Biochemist: How does a small protein grip a helical surface where greasy side chains lie among polar and charged ones? That is the problem posed by this site on the bacterial large ribosomal subunit protein uL22.

The target sequence is: MEVRASLRYLKTAPRKVRLVCDLIRGKKLLESIHQLTFLRKQAASDLLPLLQSVLANAKQKELKVDELYIKEIRCDEGPSLKRFLYRSRGRATPIKKIMSHVTIIVSDEVKQGKSLGSRKE

The starting 74-residue minibinder is: GHYPMSREEFLRRFIRLIKIQANVLGVEMSDEEAERLLREFVSDEEFEELQNGPPEERNEVLNRIYAYLKEKYQ

The two are predicted to dock like this:
């Protein structure tokens, strides 16, 4: 069974978010929560609530949470925000901040790139 | 090059994880209860070593705590 959660309009750049997504992809959900809780990166702090949301969704469906693994986590590019960086030269420097949309899917099914039915034979 | 996480911050994150572990098992645990449990697994000196050591050591302690909670609450 699969359970999902999403986080939209995250004000952390997709490149930074994707680095953290890559760290946890395919890992057990609880192990990923452990890792992100101690990781001193803004993207980890941003994604931890998303992992807790999918954990809560899984509990509500009465799944065995310690058997859940991150089947899919992906960061898509969202809209851009224009910001200004104020410097000591008395000038505002325009900068763009790209937002992120993150989707996580966790599963309790054992699937490591193989067909689900092939093991029974 | 960064400074180590403060003891207070490290403790807070550890307590948060223990409470998450308990919640997974259907147990509501207070901050005080989680800290008391932690102290049964590590001394103050050992905790400081975890604070400054590799992630593998703290994860091992967290895994032992989770195994204990699973056995206690099934």
């Amino acid at each position: 069974m699969e359970v999902r959660a999403s986080l939209r309009y995250l004000k952390t750049a997709p490149r930074k978010v994707r680095l953290v997504c890559d760290l946890i992809r395919g890992k057990k959900l609880l192990e990923s929560i452990h890792q992100l809780t101690f990781l001193r990166k803004q993207a980890a702090s941003d994604l931890l609530p998303l992992l807790q949301s999918v954990l809560a969704n899984a509990k509500q469906k009465e799944l065995k949470v310690d058997e859940l693994y991150i089947k899919e986590i992906r960061c898509d590019e969202g809209p851009s925000l224009k910001r200004f960086l104020y410097r000591s030269r008395g000038r505002a420097t325009p900068i763009k901040k790209i937002m992120s949309h993150v989707t996580i899917i966790v599963s309790d099914e054992v699937k490591q790139g193989k067909s689900l039915g092939s093991r029974k034979e | 090059g960064h400074y180590p996480m403060s003891r207070e911050e490290f403790l807070r994150r550890f307590i948060r994880l223990i409470k998450i572990q308990a919640n997974v098992l259907g147990v509501e645990m207070s901050d005080e209860e989680a800290e008391r449990l932690l102290r049964e697994f590590v001394s103050d000196e050992e905790f400081e070593e975890l604070q400054n050591g590799p992630p593998e050591e703290r994860n091992e302690v967290l895994n032992r705590i989770y195994a204990y909670l699973k056995e206690k609450y099934q």

Structural biologist: It has to cover the nonpolar patches while leaving polar groups a partner or access to water. The starting design, our first baseline, does this mainly with helices 1 and 4. All the structures and binding effects we discuss are predicted by computation, not measured at the bench.

Biochemist: What happens with R13Y and L17N, both in binder helix 1?

Structural biologist: The pair is predicted to impair binding severely. Binder Arg13 normally hydrogen-bonds to the backbone of target Thr37, while Leu17 nestles among target Ile33, His34, Thr37 and Phe38. The mutant has no reliable bound arrangement. Asparagine probably suits that patch poorly, but either replacement could be responsible.

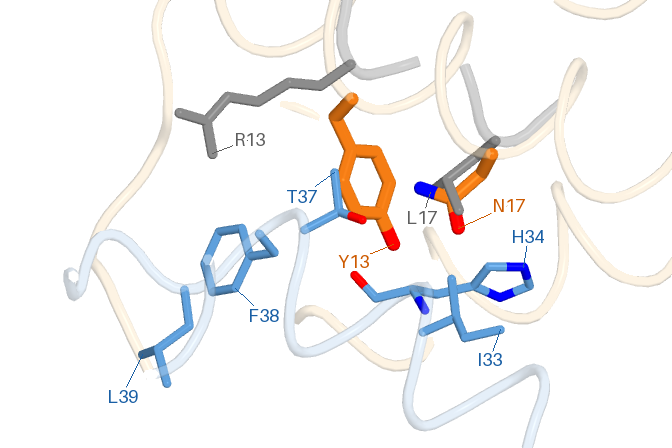
L17N and R13Y near target Ile33, His34, Thr37 and Phe38, with old side chains gray, new ones orange and target residues blue. In every panel, a dashed line is a polar contact in that particular model; some don't hold up in repeat predictions, and the text doesn't count them.

Biochemist: And M5V in the opening loop, with N63Y in helix 4?

Structural biologist: This mutant is predicted to impair binding. The tyrosine gains contact with target His34 and a hydrogen bond to the backbone of target Glu31. However, valine hardly reaches target Arg40, where methionine rests, and binder Tyr3 loses its backbone hydrogen bond to that arginine. The losses may outweigh the gains.

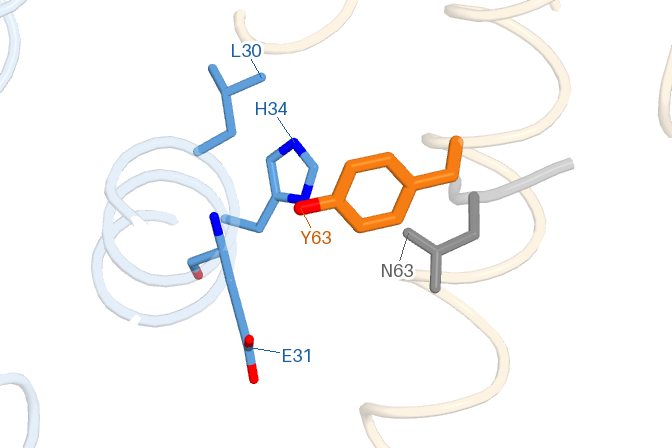
N63Y beside target Leu30, Glu31 and His34.

Biochemist: What about F14M in helix 1?

Structural biologist: Predicted binding is essentially unchanged, so Phe14 stays. Methionine lies against target Phe38 as phenylalanine does, suggesting that either nonpolar side chain serves. Elsewhere, binder Glu9 gains a salt bridge to target Arg40, while binder Asn23 loses a hydrogen bond to target Lys59.

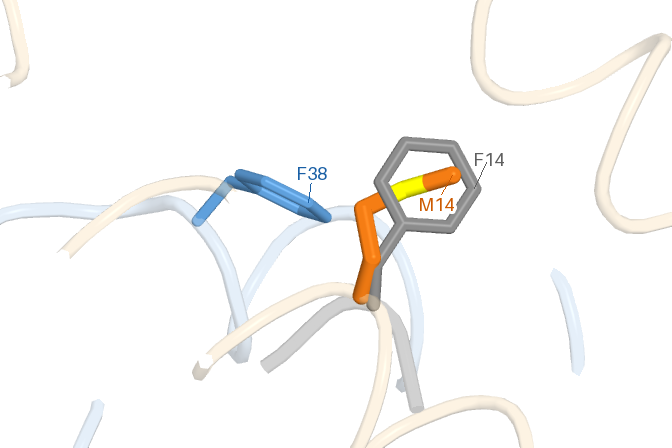
F14M next to target Phe38.

Biochemist: How do M5E and L17Q fare together?

Structural biologist: They are predicted to impair binding greatly, and no convincing complex emerges. Polar groups replace the nonpolar side chains that meet target Arg40 and the patch around target Thr37. Burying them would cost favorable contacts with water, a plausible explanation.

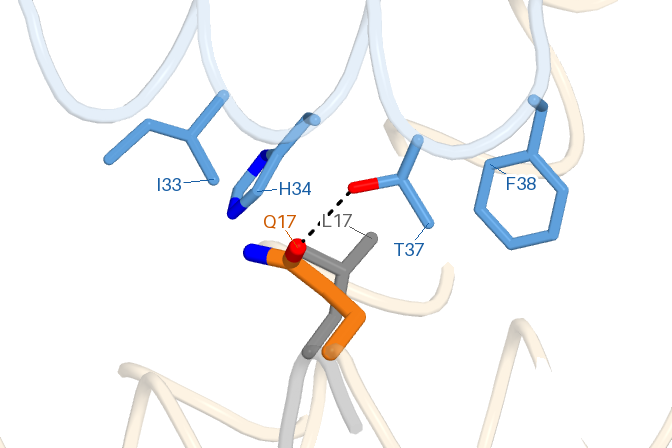
L17Q with target Ile33, His34, Thr37 and Phe38.

Biochemist: Farther along helix 1, what does N23Y do?

Structural biologist: It is predicted to improve binding, and joins the baseline. Asparagine hydrogen-bonds to target Lys59, whereas tyrosine rests against both that lysine and target Leu55. A broad ring covering leucine and the lysine's hydrocarbon stem may be worth more than hydrogen bonds that compete with water.

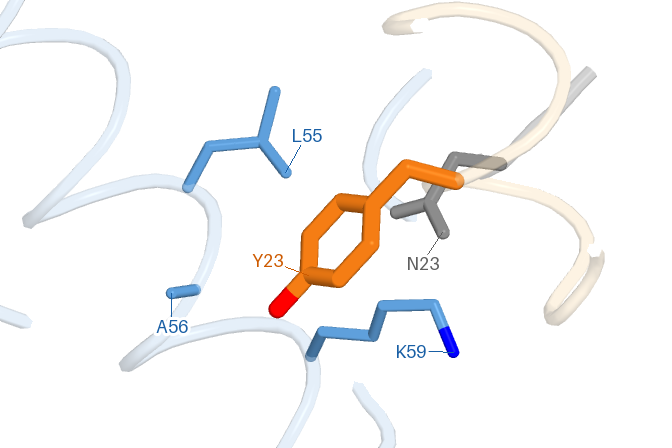
N23Y beside target Leu55, Ala56 and Lys59.

Biochemist: And R16M, on the same helix?

Structural biologist: It leaves predicted binding about the same and is not kept. Arginine touches target Leu48 and hydrogen-bonds to target Gln52; methionine settles against target Thr37 instead, apparently an even trade.

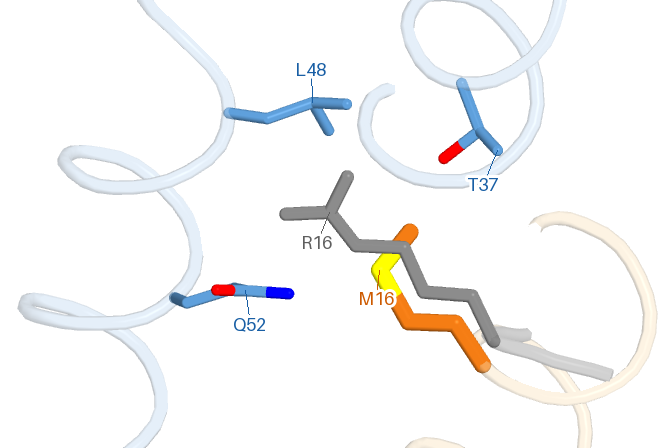
R16M among target Thr37, Leu48 and Gln52.

Biochemist: Suppose R16M comes with R58K in helix 4?

Structural biologist: That combination is predicted to impair binding sharply. Binder Lys58 still meets target Phe38, but Met16 only grazes target Thr37. Binder Tyr23 also leaves target Leu55, and hydrogen bonds to target Arg40 and Asp66 disappear. Since R16M alone is neutral, the lysine or the pairing seems responsible.

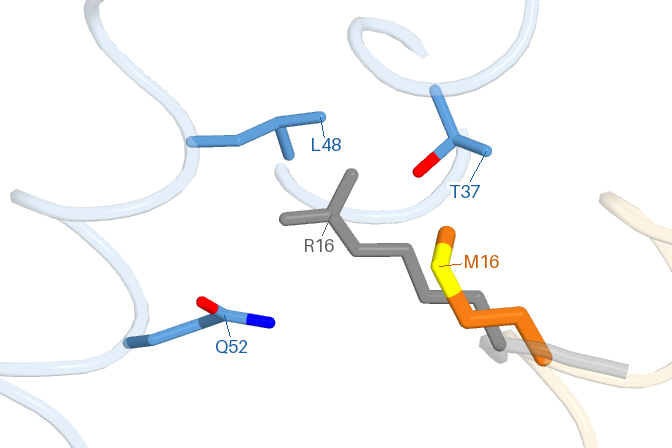
R16M in the double mutant, with target Thr37, Leu48 and Gln52.

Biochemist: What of L17R with L62M, one on each of those helices?

Structural biologist: They are predicted to impair binding heavily, leaving the binder's placement uncertain. Binder Leu62 only brushes target His34 and Phe38, whereas Leu17 sits squarely against them. I suspect the bulky charge at position 17, though the pair cannot establish that.

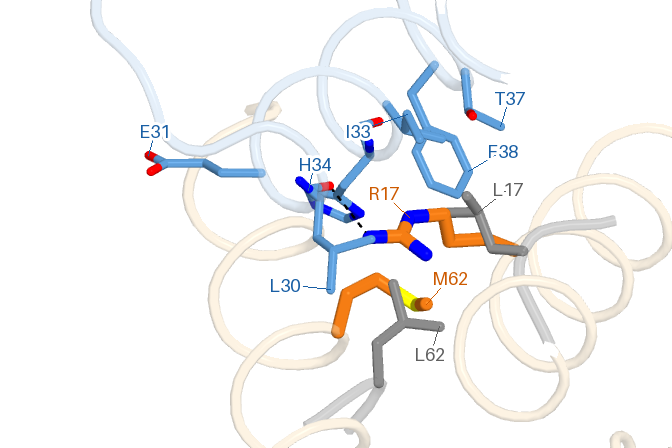
L17R and L62M near target Ile33, His34, Thr37 and Phe38.

Biochemist: And Y23L with R58T?

Structural biologist: These replacements are predicted to impair binding strongly, with no dependable complex to inspect. The shorter side chains may fail to reach target Leu55 and Lys59 at one end of the site and Phe38 at the other.

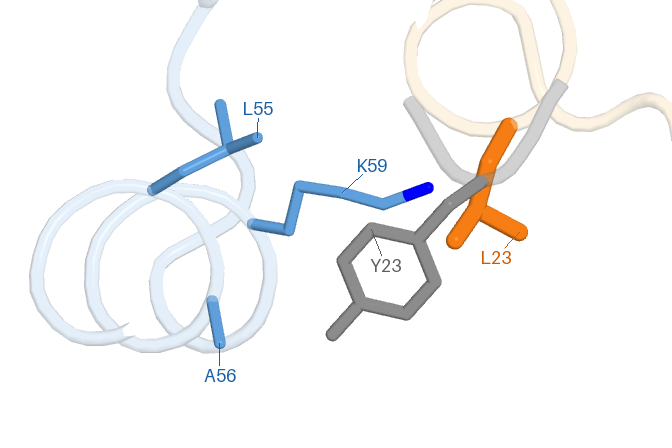
Y23L near target Leu55, Ala56 and Lys59.

Biochemist: What does N59I do in helix 4?

Structural biologist: It is predicted to impair binding. Neither asparagine nor isoleucine touches the target consistently here, so the contacts offer no explanation.

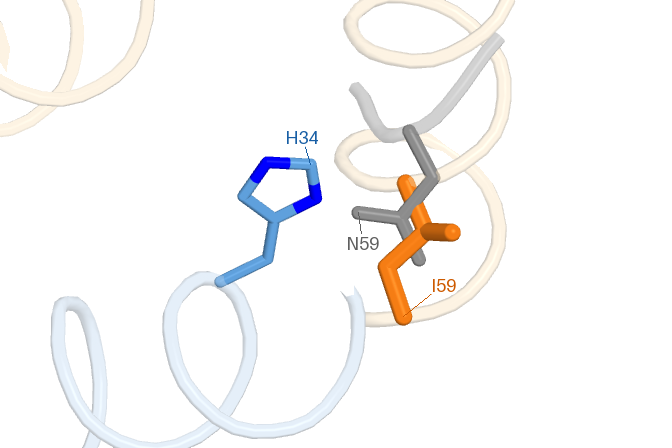
N59I with target His34.

Biochemist: How about Y23R and L25R in helix 1?

Structural biologist: Together they are predicted to impair binding markedly, so the baseline still carries only N23Y. Binder Arg23 loses the ring's contact with target Leu55 and scarcely meets target Lys59, perhaps through charge repulsion. Binder Arg25 merely skims target Asp66, where leucine has no steady partner, and binder Tyr66 loses its hold on that aspartate.

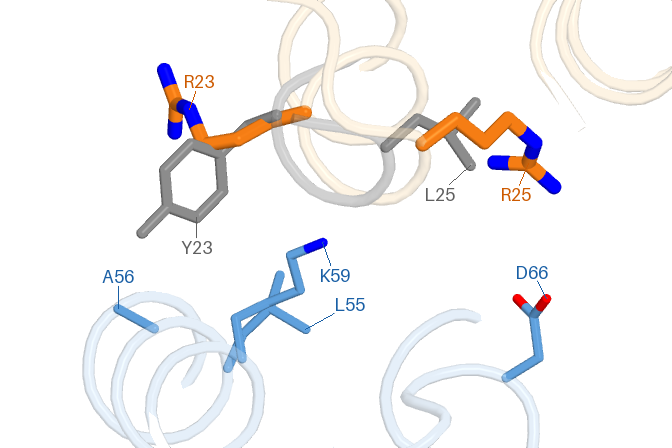
Y23R and L25R with target Leu55, Ala56, Lys59 and Asp66.

Biochemist: What happens when R58K and N59I are combined?

Structural biologist: The pair is predicted to improve binding, and both enter the baseline. Binder Lys58 keeps the contact with target Phe38, Ile59 now leans on target Gln35, and binder Gln21 gains a hydrogen bond to target His34, although some other helix 1 contacts lapse. Because N59I alone is unfavorable, its effect appears to depend on its neighbor.

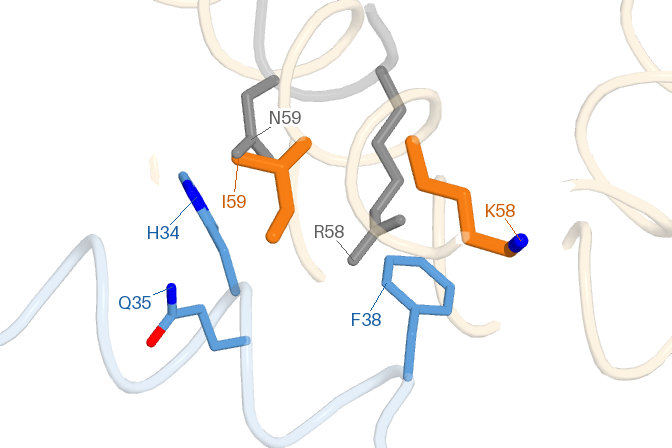
R58K and N59I beside target His34, Gln35 and Phe38.

Biochemist: And L17P?

Structural biologist: Proline is predicted to impair binding. It keeps leucine's contact with target Thr37 but loses His34 and Phe38. It is shorter and lacks the backbone NH that a helix uses for hydrogen bonding, so both reach and helix shape may suffer.

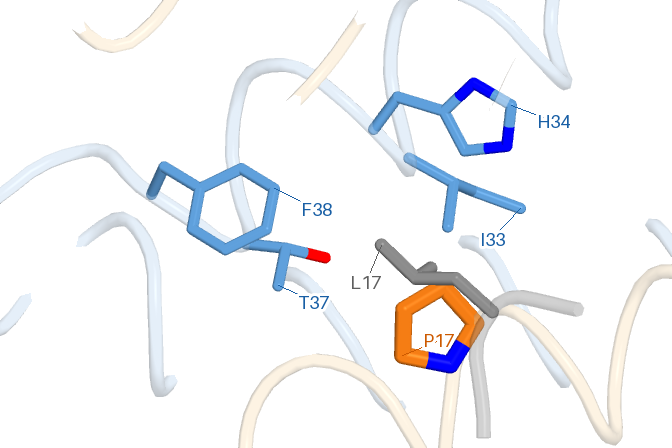
L17P with target Ile33, His34, Thr37 and Phe38.

Biochemist: What about L25E?

Structural biologist: It is predicted to impair binding drastically, and no trustworthy bound structure results. Binder Leu25 hardly touches target Lys59, so direct contacts do not explain this. The leucine might support the binder's own fold.

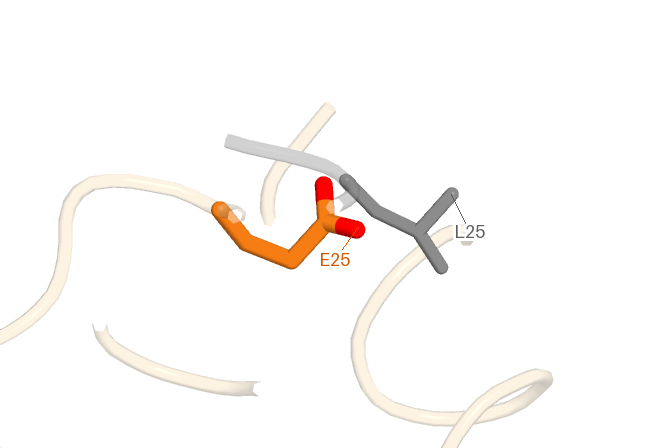
L25E, with no target residue close enough to be drawn.

Biochemist: Back in helix 4, how do K58M and I59L fare?

Structural biologist: They are predicted to impair binding, so the baseline stands. Methionine still meets target Phe38, while the contact from position 59 shifts from target Gln35 to His34. Either the lost charge or the altered branching could matter.

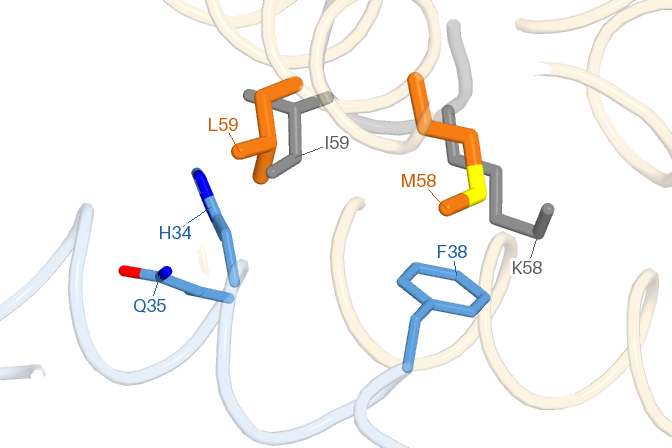
I59L and K58M near target His34, Gln35 and Phe38.

Biochemist: And R13K together with R16M?

Structural biologist: This mutant is predicted to improve binding and becomes the baseline. Binder Lys13 preserves the hydrogen bond to the backbone of target Thr37 and adds contact with target Phe38. Binder Pro55 and Leu62 also close around that ring as Phe10 withdraws. Position 16 makes only glancing contact before and after. A better fit around the ring may explain the gain, but neither replacement earns sole credit.

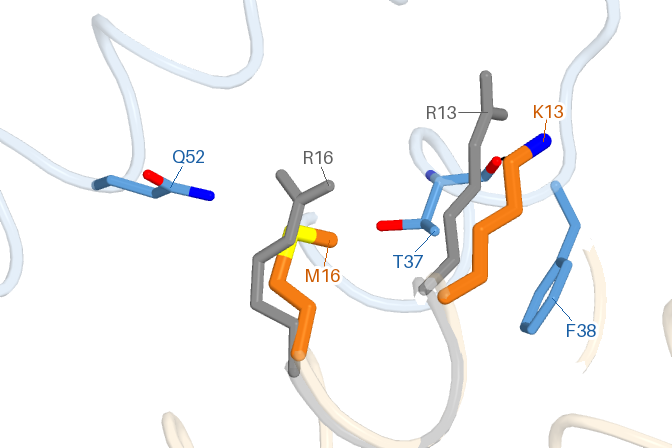
R13K and R16M with target Thr37, Phe38 and Gln52.

Biochemist: What does the reversal K58R do now?

Structural biologist: Restoring arginine is predicted to impair binding, so lysine stays. Both touch target Phe38, but with arginine, binder Pro55 and Leu62 leave the ring while Phe10 returns. In this setting, lysine's smaller tip may let helix 4 fit more closely.

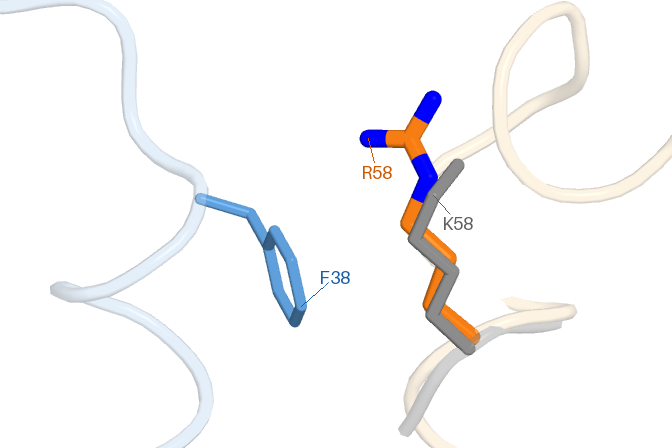
K58R against target Phe38.

Biochemist: And V24L in helix 1?

Structural biologist: That replacement is predicted to impair binding. Leucine retains valine's contacts with target Leu55, Val65 and Lys59, and also reaches target Leu30. But binder Ile20 parts from target Gln52, and binder Tyr23 from target Leu55, suggesting that the extra bulk displaces its neighbors.

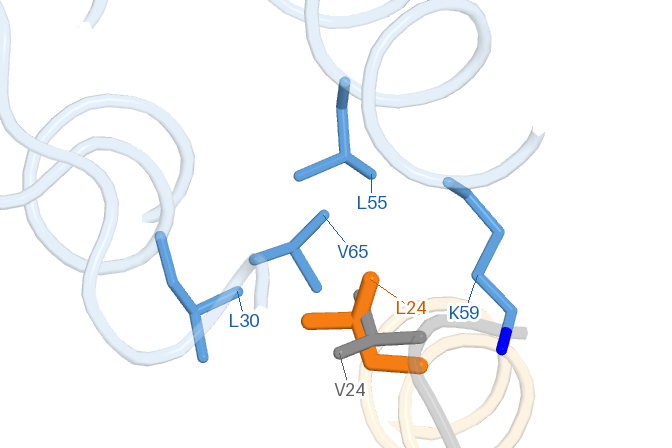
V24L among target Leu30, Leu55, Lys59 and Val65.

Biochemist: Which design comes out best overall?

Structural biologist: The one carrying R13K, R16M, N23Y, R58K and N59I, which together are predicted to improve binding greatly over the start.

Its sequence is: GHYPMSREEFLRKFIMLIKIQAYVLGVEMSDEEAERLLREFVSDEEFEELQNGPPEEKIEVLNRIYAYLKEKYQ

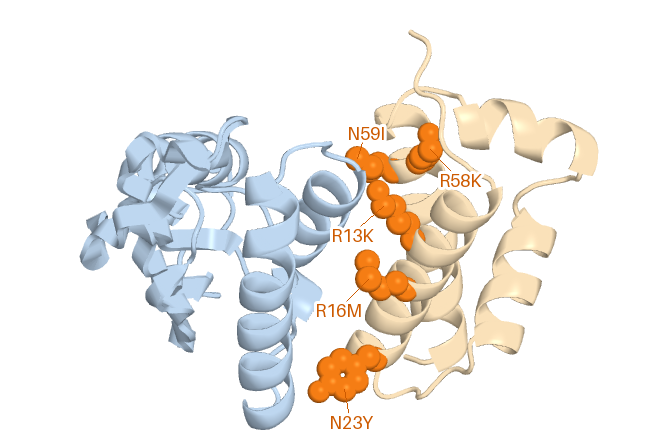
The final complex, with the target pale blue, the binder pale orange and side chains that differ from the start as orange spheres.

Biochemist: So what does this target want from a binder?

Structural biologist: The predictions favor surrounding target Phe38 with hydrocarbon, from binder Leu17, Pro55 and Leu62, phenylalanine or methionine at 14, and probably the stems of Lys13 and Lys58. Lys58 is favored alongside Ile59, so treat them as a pair. Near target Leu55, they favor an aromatic ring at binder position 23 and a compact valine at 24. Polar links complete the modelled interface: binder Lys13 to the backbone of target Thr37, binder Gln21 to target His34, and binder Tyr66 and Lys70 to target Asp66.

They disfavor proline at binder position 17, the bulkier leucine at 24 and glutamate at 25. Polar or charged side chains at 17, and leucine or arginine at 23, also look unfavorable, though that evidence comes only from double mutants.